Substitutions in a minibinder against an E. coli FimD/PapC C-terminal domain

The target was a FimD/PapC C-terminal domain-containing protein from Escherichia coli, related to the ushers that assemble bacterial pili. The site was a patch of strands and adjoining loops with a mix of aromatic, aliphatic and charged side chains.

Target sequence: VNVGNKAIITLIQKNGEPVQFGSVVTLDSENSINSSIVADQGQVYMSGLPEEDTLIAQWGEEASQKCKTNYKLQNKTAKFSELTLQCQ

The starting binder was a helical protein of 92 residues: SRREAFREYKRAFAENVDEDPEYGSPEEASKSFLLISMIVRFGVDVYSDEASKEDFERVYREFKKFYPNVSKKRFARKFKRARKRLRDFFNQ

Backbone model:
């Protein structure tokens, strides 16, 4: 059973390119084991999301291969949220 | 268009994932989302009852890059189901 909020999130890097396919996305909150893999066009499906948190996308170990973005879910009546976020 | 149809399928997936026991955890739902994206990305035929061996092996090989512990048997079940769900949606 999925508990918490659901979203399809599009992650766009500072340079305007989508976060690359295969990047690992996690939540900054330390008690979450929630992670997902970025699919095409920077899109990732995530569930079990708190109403707001920080996403960390990573495609390597170097600092230049990571980015972060904050999100805040606004539509509590929708079955899921769709967001496009700048990942810096 | 086919891009629009796939965009609509992704929304339908997100709307209905809580009702499907196969997607019962965030990890399983995320695996399924990645898999449907790969099927479309690689142009895998969804209309035939069985995918070609070539398509199956190509997608399995790519999927294992992200989920290396998935067995071929478990992947085969996921792959067949994902193809069927896409086929059913596109045939509506």
């Amino acid at each position: 059973v999925n508990v918490g909020n659901k979203a399809i999130i599009t992650l766009i890097q500072k340079n305007g390119e989508p976060v690359q396919f295969g990047s690992v996305v996690t939540l900054d909150s330390e008690n979450s084991i929630n992670s997902s893999i970025v699919a095409d066009q920077g899109q990732v499906y995530m569930s079990g999301l708190p109403e707001e948190d920080t996403l960390i996308a990573q495609w390597g170990e170097e600092a230049s291969q990571k980015c972060k973005t904050n999100y805040k879910l606004q539509n509590k009546t929708a079955k899921f949220s769709e967001l496009t976020l700048q990942c810096q | 268009s086919r891009r629009e149809a796939f965009r609509e399928y992704k929304r339908a997936f997100a709307e209905n994932v809580d009702e499907d026991p196969e997607y019962g955890s965030p990890e399983e739902a995320s695996k399924s989302f990645l898999l449907i994206s790969m099927i479309v990305r690689f142009g895998v035929d969804v209309y035939s009852d069985e995918a070609s061996k070539e398509d199956f092996e190509r997608v399995y090989r790519e999927f294992k890059k992200f989920y290396p512990n998935v067995s071929k048997k478990r992947f085969a079940r996921k792959f067949k189901r994902a193809r069927k769900r896409l086929r059913d949606f596109f045939n509506q």

All structures and binding changes here were computed from predicted interfaces, and none was measured. Each mutant was built on and compared with the template, the best design up to that point. Substitutions always refer to the binder.

1. The first mutant was R11T/G24N. R11, in helix 1, lay against target F80 and formed a salt bridge with target E82, while loop residue G24 had no steady partner. The predicted effect on binding was essentially null, and the template was kept. T11 still touched target F80 but lost E82, and N24 found no partner, suggesting that this salt bridge was dispensable here.

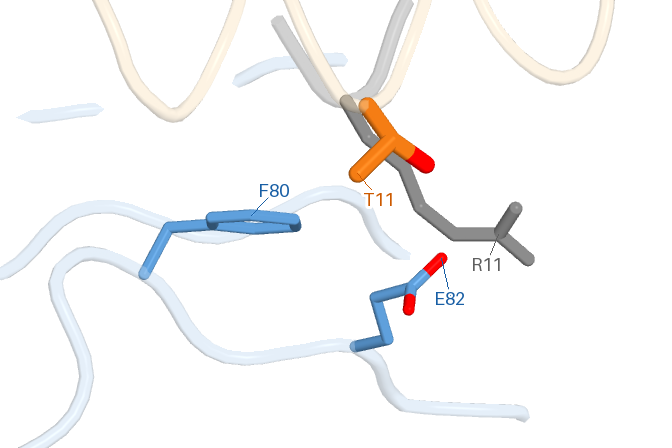
R11T beside target F80 and E82, with the old side chain gray, the new one orange and target residues blue. Dashes in these pictures mark polar contacts in a single prediction; a bond that most other predictions lack is treated as absent in the text.

2. L34F changed a helix 2 leucine that rested on target F21, I37 and A39. Predicted binding went up, and this mutant became the template. F34 kept those partners and added target V38. The larger ring probably covered this hydrophobic patch better, even though binder F33 lost target A39 and binder M38 lost target F21.

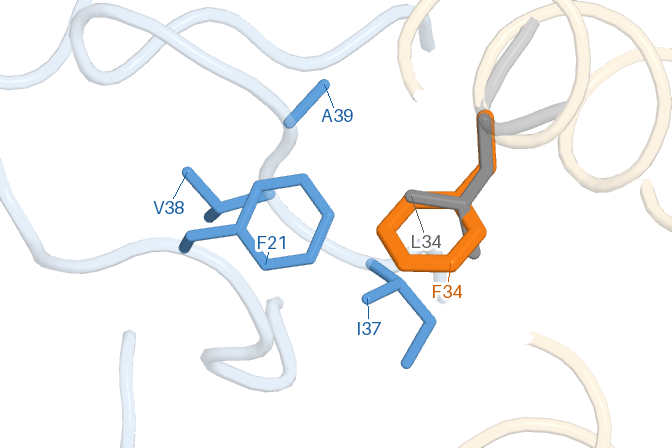
L34F with target F21, I37, V38 and A39.

3. In G24I/F33H, the loop glycine had grazed target V1 and N2, and F33 in helix 2 had sat against target V44 and Y45. Under these substitutions, modelled affinity moved sharply downward. I24 remained peripheral, H33 kept only target Y45, and binder V17 and F34 each lost a contact. A smaller, more polar ring may have suited the patch poorly, though G24I could also have contributed.

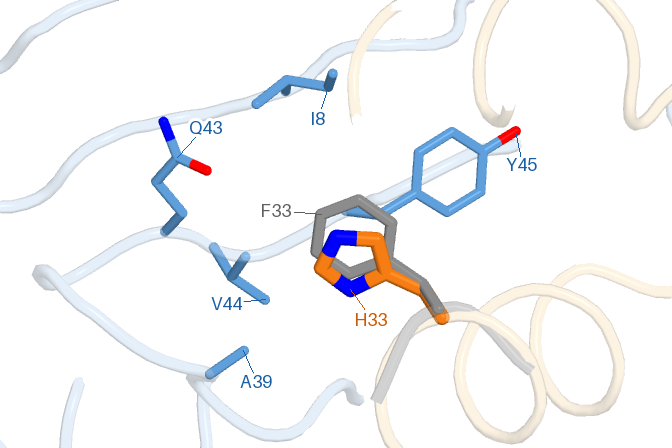
F33H with target I8, A39, Q43, V44 and Y45.

4. Next came A14Y/D18Q/S25Y. In helix 1, A14 nestled against target I8, Y45 and F80 with a backbone hydrogen bond to K6, and D18 formed a salt bridge with that same lysine. Loop residue S25 brushed target N2. The computed effect was strongly unfavorable. Y14 touched target I8, F80 and E82, Y25 grazed target V1, and both bonds to target K6 disappeared. Crowding at position 14 and the lost charge at 18 were both plausible causes.

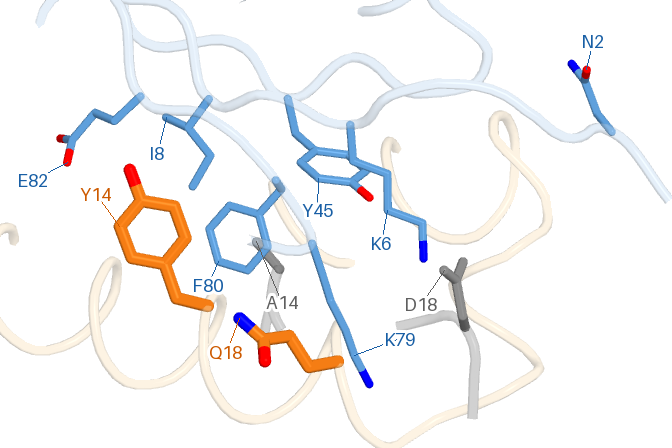
A14Y and D18Q with target residues including K6, I8, Y45 and F80.

5. A14M/P26L/F34E altered the same alanine, a loop proline resting on target N2, and the ring covering target F21, I37, V38 and A39. Predicted binding went down steeply. No reliable bound arrangement emerged, so new contacts could not be read. A charge on a hydrophobic patch and a long side chain in alanine's place were both suspects.

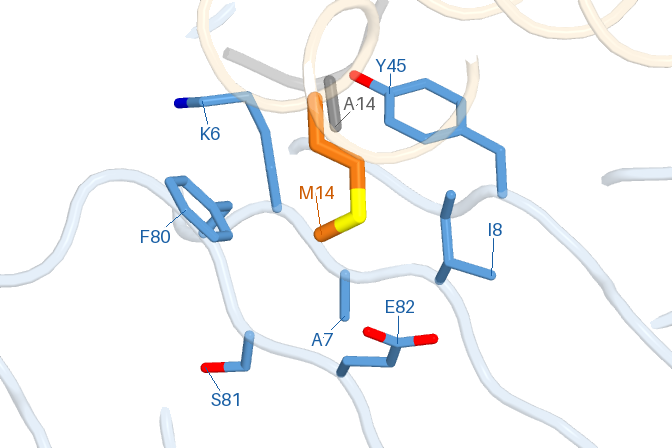
A14M with target residues including K6, I8, Y45 and F80.

6. In R7N/K10A/P26E, helix 1 residue R7 had no steady partner, K10 hydrogen-bonded to target Q43, and P26 touched target N2. Modelled affinity moved upward, making this the new template. The binder repositioned, with N7 hydrogen-bonding to target Q43 and the backbone of D40. A10 made only light contact, E26 met target V3, and binder R3 reached target F21 and D40. Shorter side chains at 7 and 10 may have let the helix settle differently, but no single substitution could be credited.

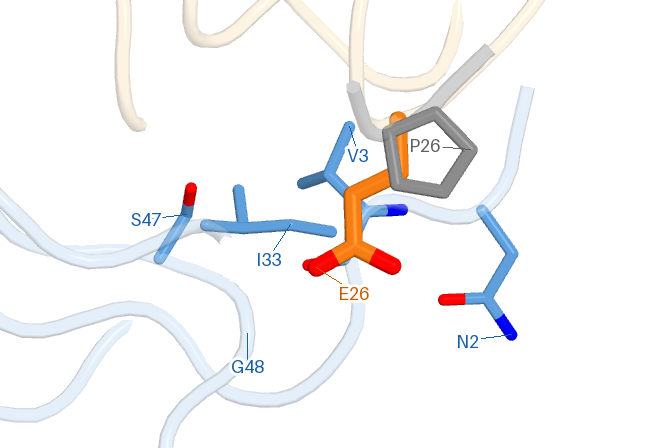
P26E with target N2, V3, I33, S47 and G48, the old binder overlaid on the new pose.

7. N7R/F34L/S48G replaced the asparagine bonded to target D40 and Q43, the phenylalanine now lying on target S35, S36 and I37, and a loop serine away from the interface. The predicted effect was heavily unfavorable. The binder shifted, R7 only skimmed target T10 and Q43, L34 lay on target F21 and I37, and G48 touched nothing. Losing the asparagine's hydrogen bonds and the larger ring together probably explained the drop.

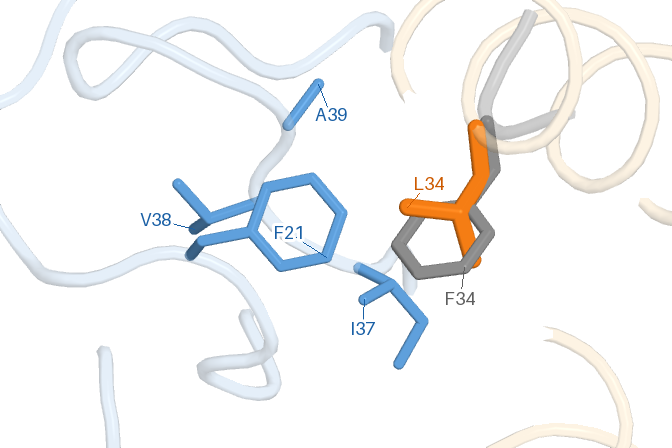
F34L with target F21, I37, V38 and A39, the old binder overlaid on the new pose.

8. F13L/E15P/V40E changed F13 and E15 in helix 1, which touched target Y45 and F80 respectively, and V40 in helix 2, which touched target F21. Computed binding fell a long way. In the altered pose, L13 and E40 had no steady partners and P15 only grazed target K6. Two hydrophobic contacts were gone, and proline, lacking a backbone NH, may also have distorted the helix.

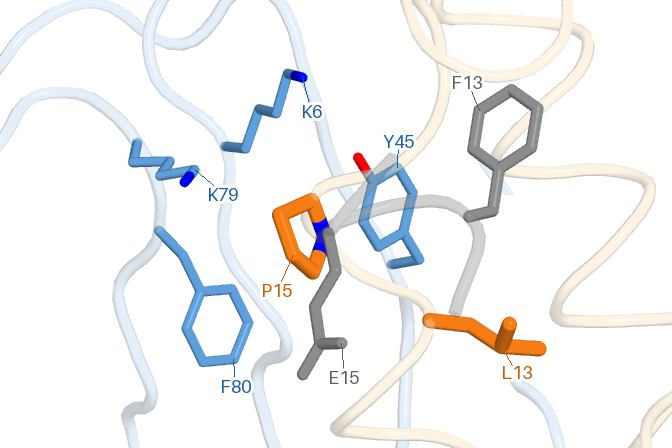
E15P and F13L with target K6, Y45, K79 and F80.

9. In S30R/K53E, S30 in helix 2 had hydrogen-bonded to target S47, while K53 in helix 3 had no lasting target contact. Predicted affinity moved upward, and the mutant became the template. R30 only brushed target N34 and S47, and E53 stayed clear of the target. The contacts did not explain the gain.

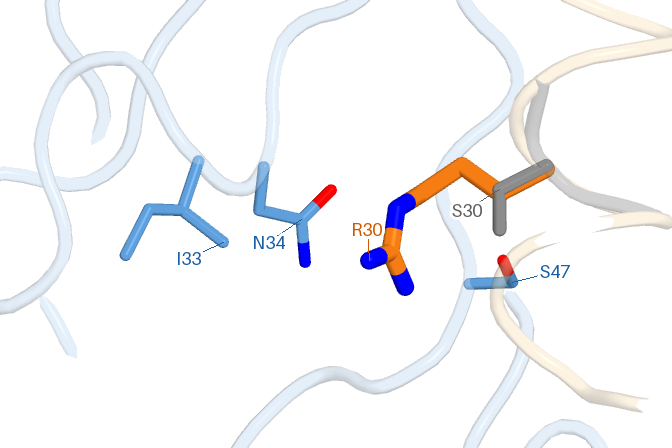
S30R with target I33, N34 and S47.

10. R3K/E26F/A29V replaced the helix 1 arginine lying on target F21 and D40, the loop glutamate on target V3, and a helix 2 alanine just reaching that valine. The modelled effect was very unfavorable. K3 moved to target Q41, F26 spread over target N2, V3, S47 and G48, and V29 met target Y45. Binder N7 lost its hydrogen bond to the target D40 backbone, so the added packing may have come at the cost of a better placement.

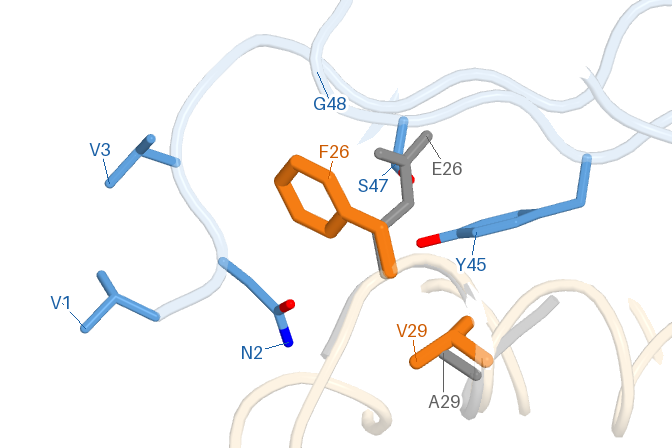
E26F and A29V with target residues including V3, Y45, S47 and G48, the old binder overlaid on the new pose.

11. In F6W/E19D/F33R, F6 in helix 1 had rested on target A39, E19 had paired with target K79, and F33 had lain against target Y45. Predicted binding dropped sharply, and the complex could not be placed with confidence. Extra bulk, a shorter acid or a charge replacing a ring could each have been responsible.

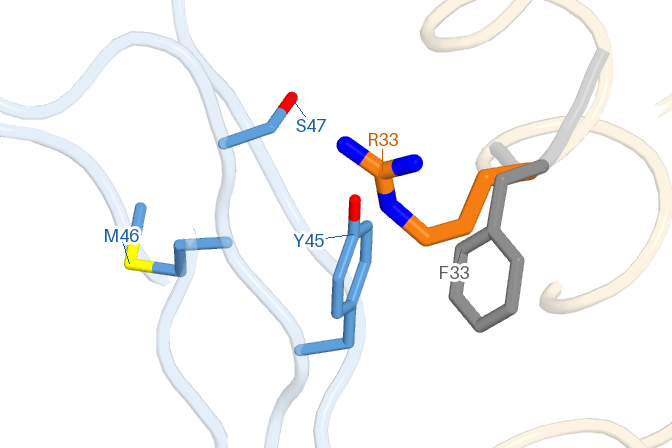
F33R with target Y45, M46 and S47, the mutant overlaid on the template's pose.

12. V17G removed a helix 1 side chain that packed against target V3 and K6. Under this substitution, computed affinity moved far downward. G17 had no steady contact, and the binder shifted, with R3 leaving target F21 and D40 for Q41. Valine probably braced this end of the interface, and glycine may also have loosened the helix.

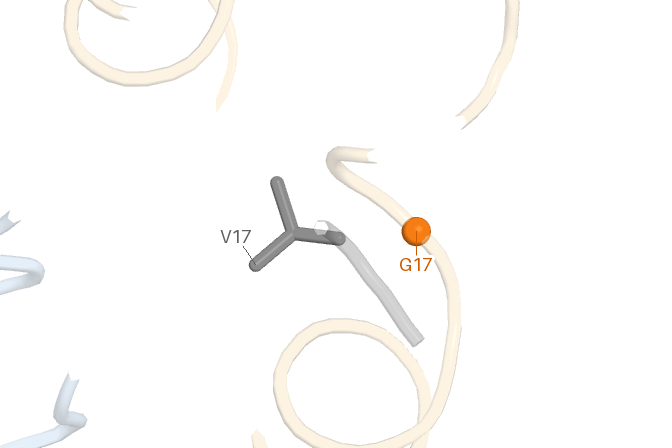
V17G, with the old binder overlaid on the new pose and no target residue near enough to draw.

13. Y23K changed a loop tyrosine that made only glancing contact with target V1. The predicted effect was severely unfavorable, with no dependable pose. So slight a contact did not account for this, and the ring may instead have supported the binder's own loop.

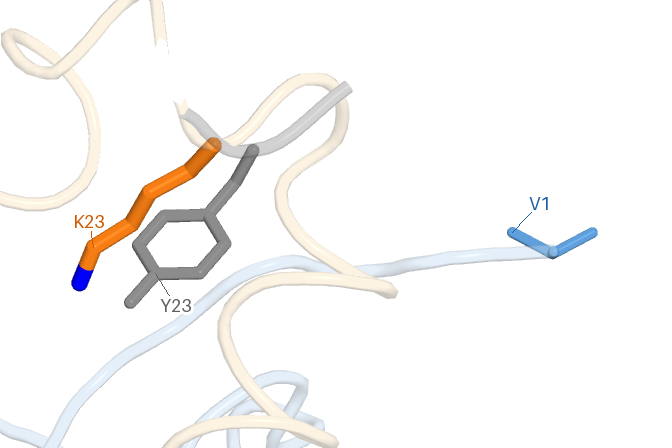
Y23K with target V1.

14. A10S added a hydroxyl to the helix 1 alanine lightly touching target I8, Q43 and Y45. Modelled binding stayed about where it was, and the template stood. S10 kept the same light contacts. Elsewhere, binder R30 gained a hydrogen bond to the target I33 backbone, while binder N7 and E19 each lost a polar contact. Either small side chain appeared to fit.

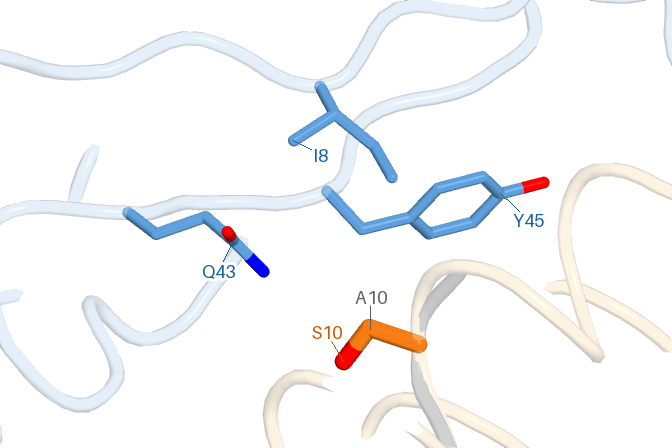
A10S with target I8, Q43 and Y45.

15. N7E replaced the asparagine hydrogen-bonded to target Q43 and the D40 backbone. Predicted affinity moved steeply downward. E7 only grazed target Q43, and the shifted binder lost R3's hold on target F21 and D40. Glutamate is longer, cannot donate a side-chain hydrogen bond and may have been repelled by target D40. Arginine had also failed to make these bonds, pointing to a need for a short, neutral amide.

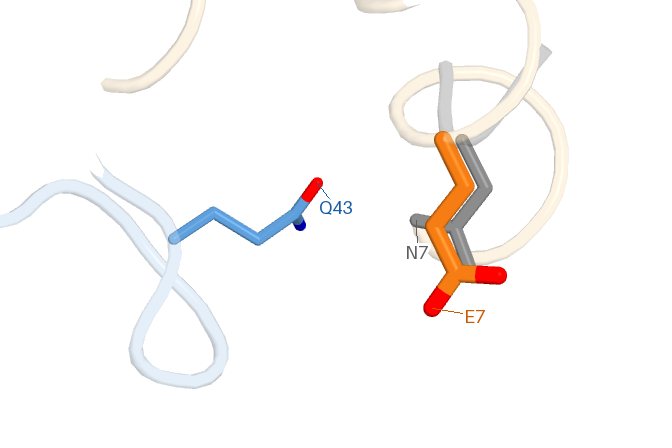
N7E with target Q43, the old binder overlaid on the new pose.

16. R11D/E15V/D18M changed three charged helix 1 residues. R11 paired with target E82, E15 contacted target K79, and D18 bonded to target K6 and the backbone of V1 and V3. The computed effect was strongly unfavorable, and no credible pose remained. Since a mutant carrying R11T had been tolerated, the likelier causes were the lost acids or a new negative charge facing target E82.

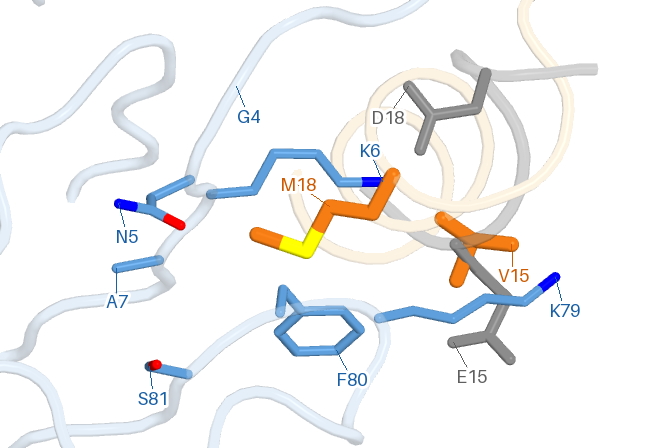
D18M and E15V with target residues including K6, K79 and F80, the mutant overlaid on the template's pose.

17. N16R changed a helix 1 residue with no steady target partner. Predicted binding stayed roughly put, and the template was retained. R16 found no partner either, probably because this position faced away from the target.

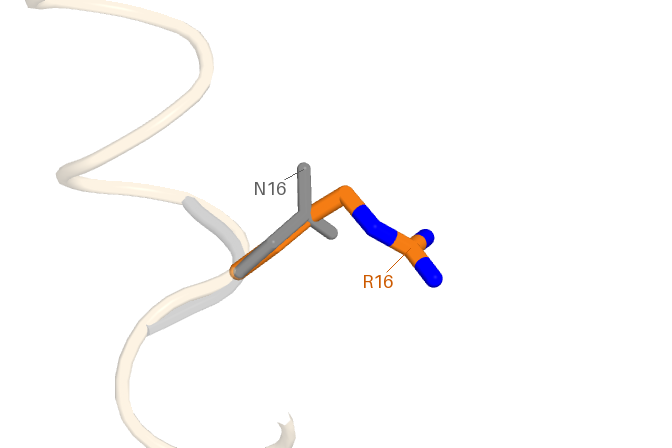
N16R, with no target residue near enough to draw.

18. In R3F/R30S, R3 had lain on target F21 and D40, and R30 had skimmed target N34 and S47. Modelled affinity moved far downward. F3 went to target Q41, S30 hydrogen-bonded to target S36, and binder N7 lost its bond to the target D40 backbone. The resemblance to the R3K mutant suggested that arginine helped hold the pose, although neither change at position 3 was tested alone.

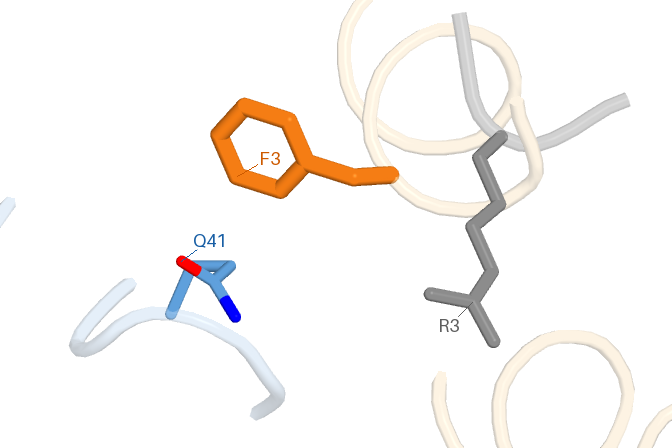
R3F with target Q41, the old binder overlaid on the new pose.

The best design was mutant 9, carrying R7N/K10A/P26E/S30R/L34F/K53E. It was predicted to bind far better than the start, with a confidently modelled interface.

Final sequence: SRREAFNEYARAFAENVDEDPEYGSEEEARKSFFLISMIVRFGVDVYSDEASEEDFERVYREFKKFYPNVSKKRFARKFKRARKRLRDFFNQ

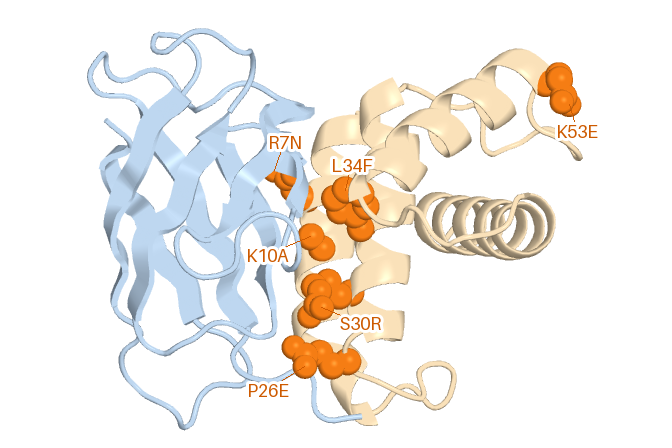
The final complex, with the target pale blue, the binder pale orange and the side chains that differ from the start as orange spheres.

The predictions favored a binder held at both ends of helix 1, with hydrophobic support from helix 2. Single substitutions gave the clearest evidence: asparagine at 7 to hydrogen-bond with target D40 and Q43, valine at 17 against target V3 and K6, phenylalanine at 34 near target I37, and tyrosine retained at loop position 23. Position 10 accepted alanine or serine, and 16 tolerated arginine.

Combined substitutions suggested, less firmly, keeping arginine at 3 beside target F21 and D40, phenylalanines at 13 and 33 against target Y45, a small residue at 14, and acids at 15, 18 and 19 facing target K6 and K79. The predictions argued against a long charged residue at 7, glycine at 17, proline within helix 1, and charges in place of the hydrophobic residues at 33, 34 and 40.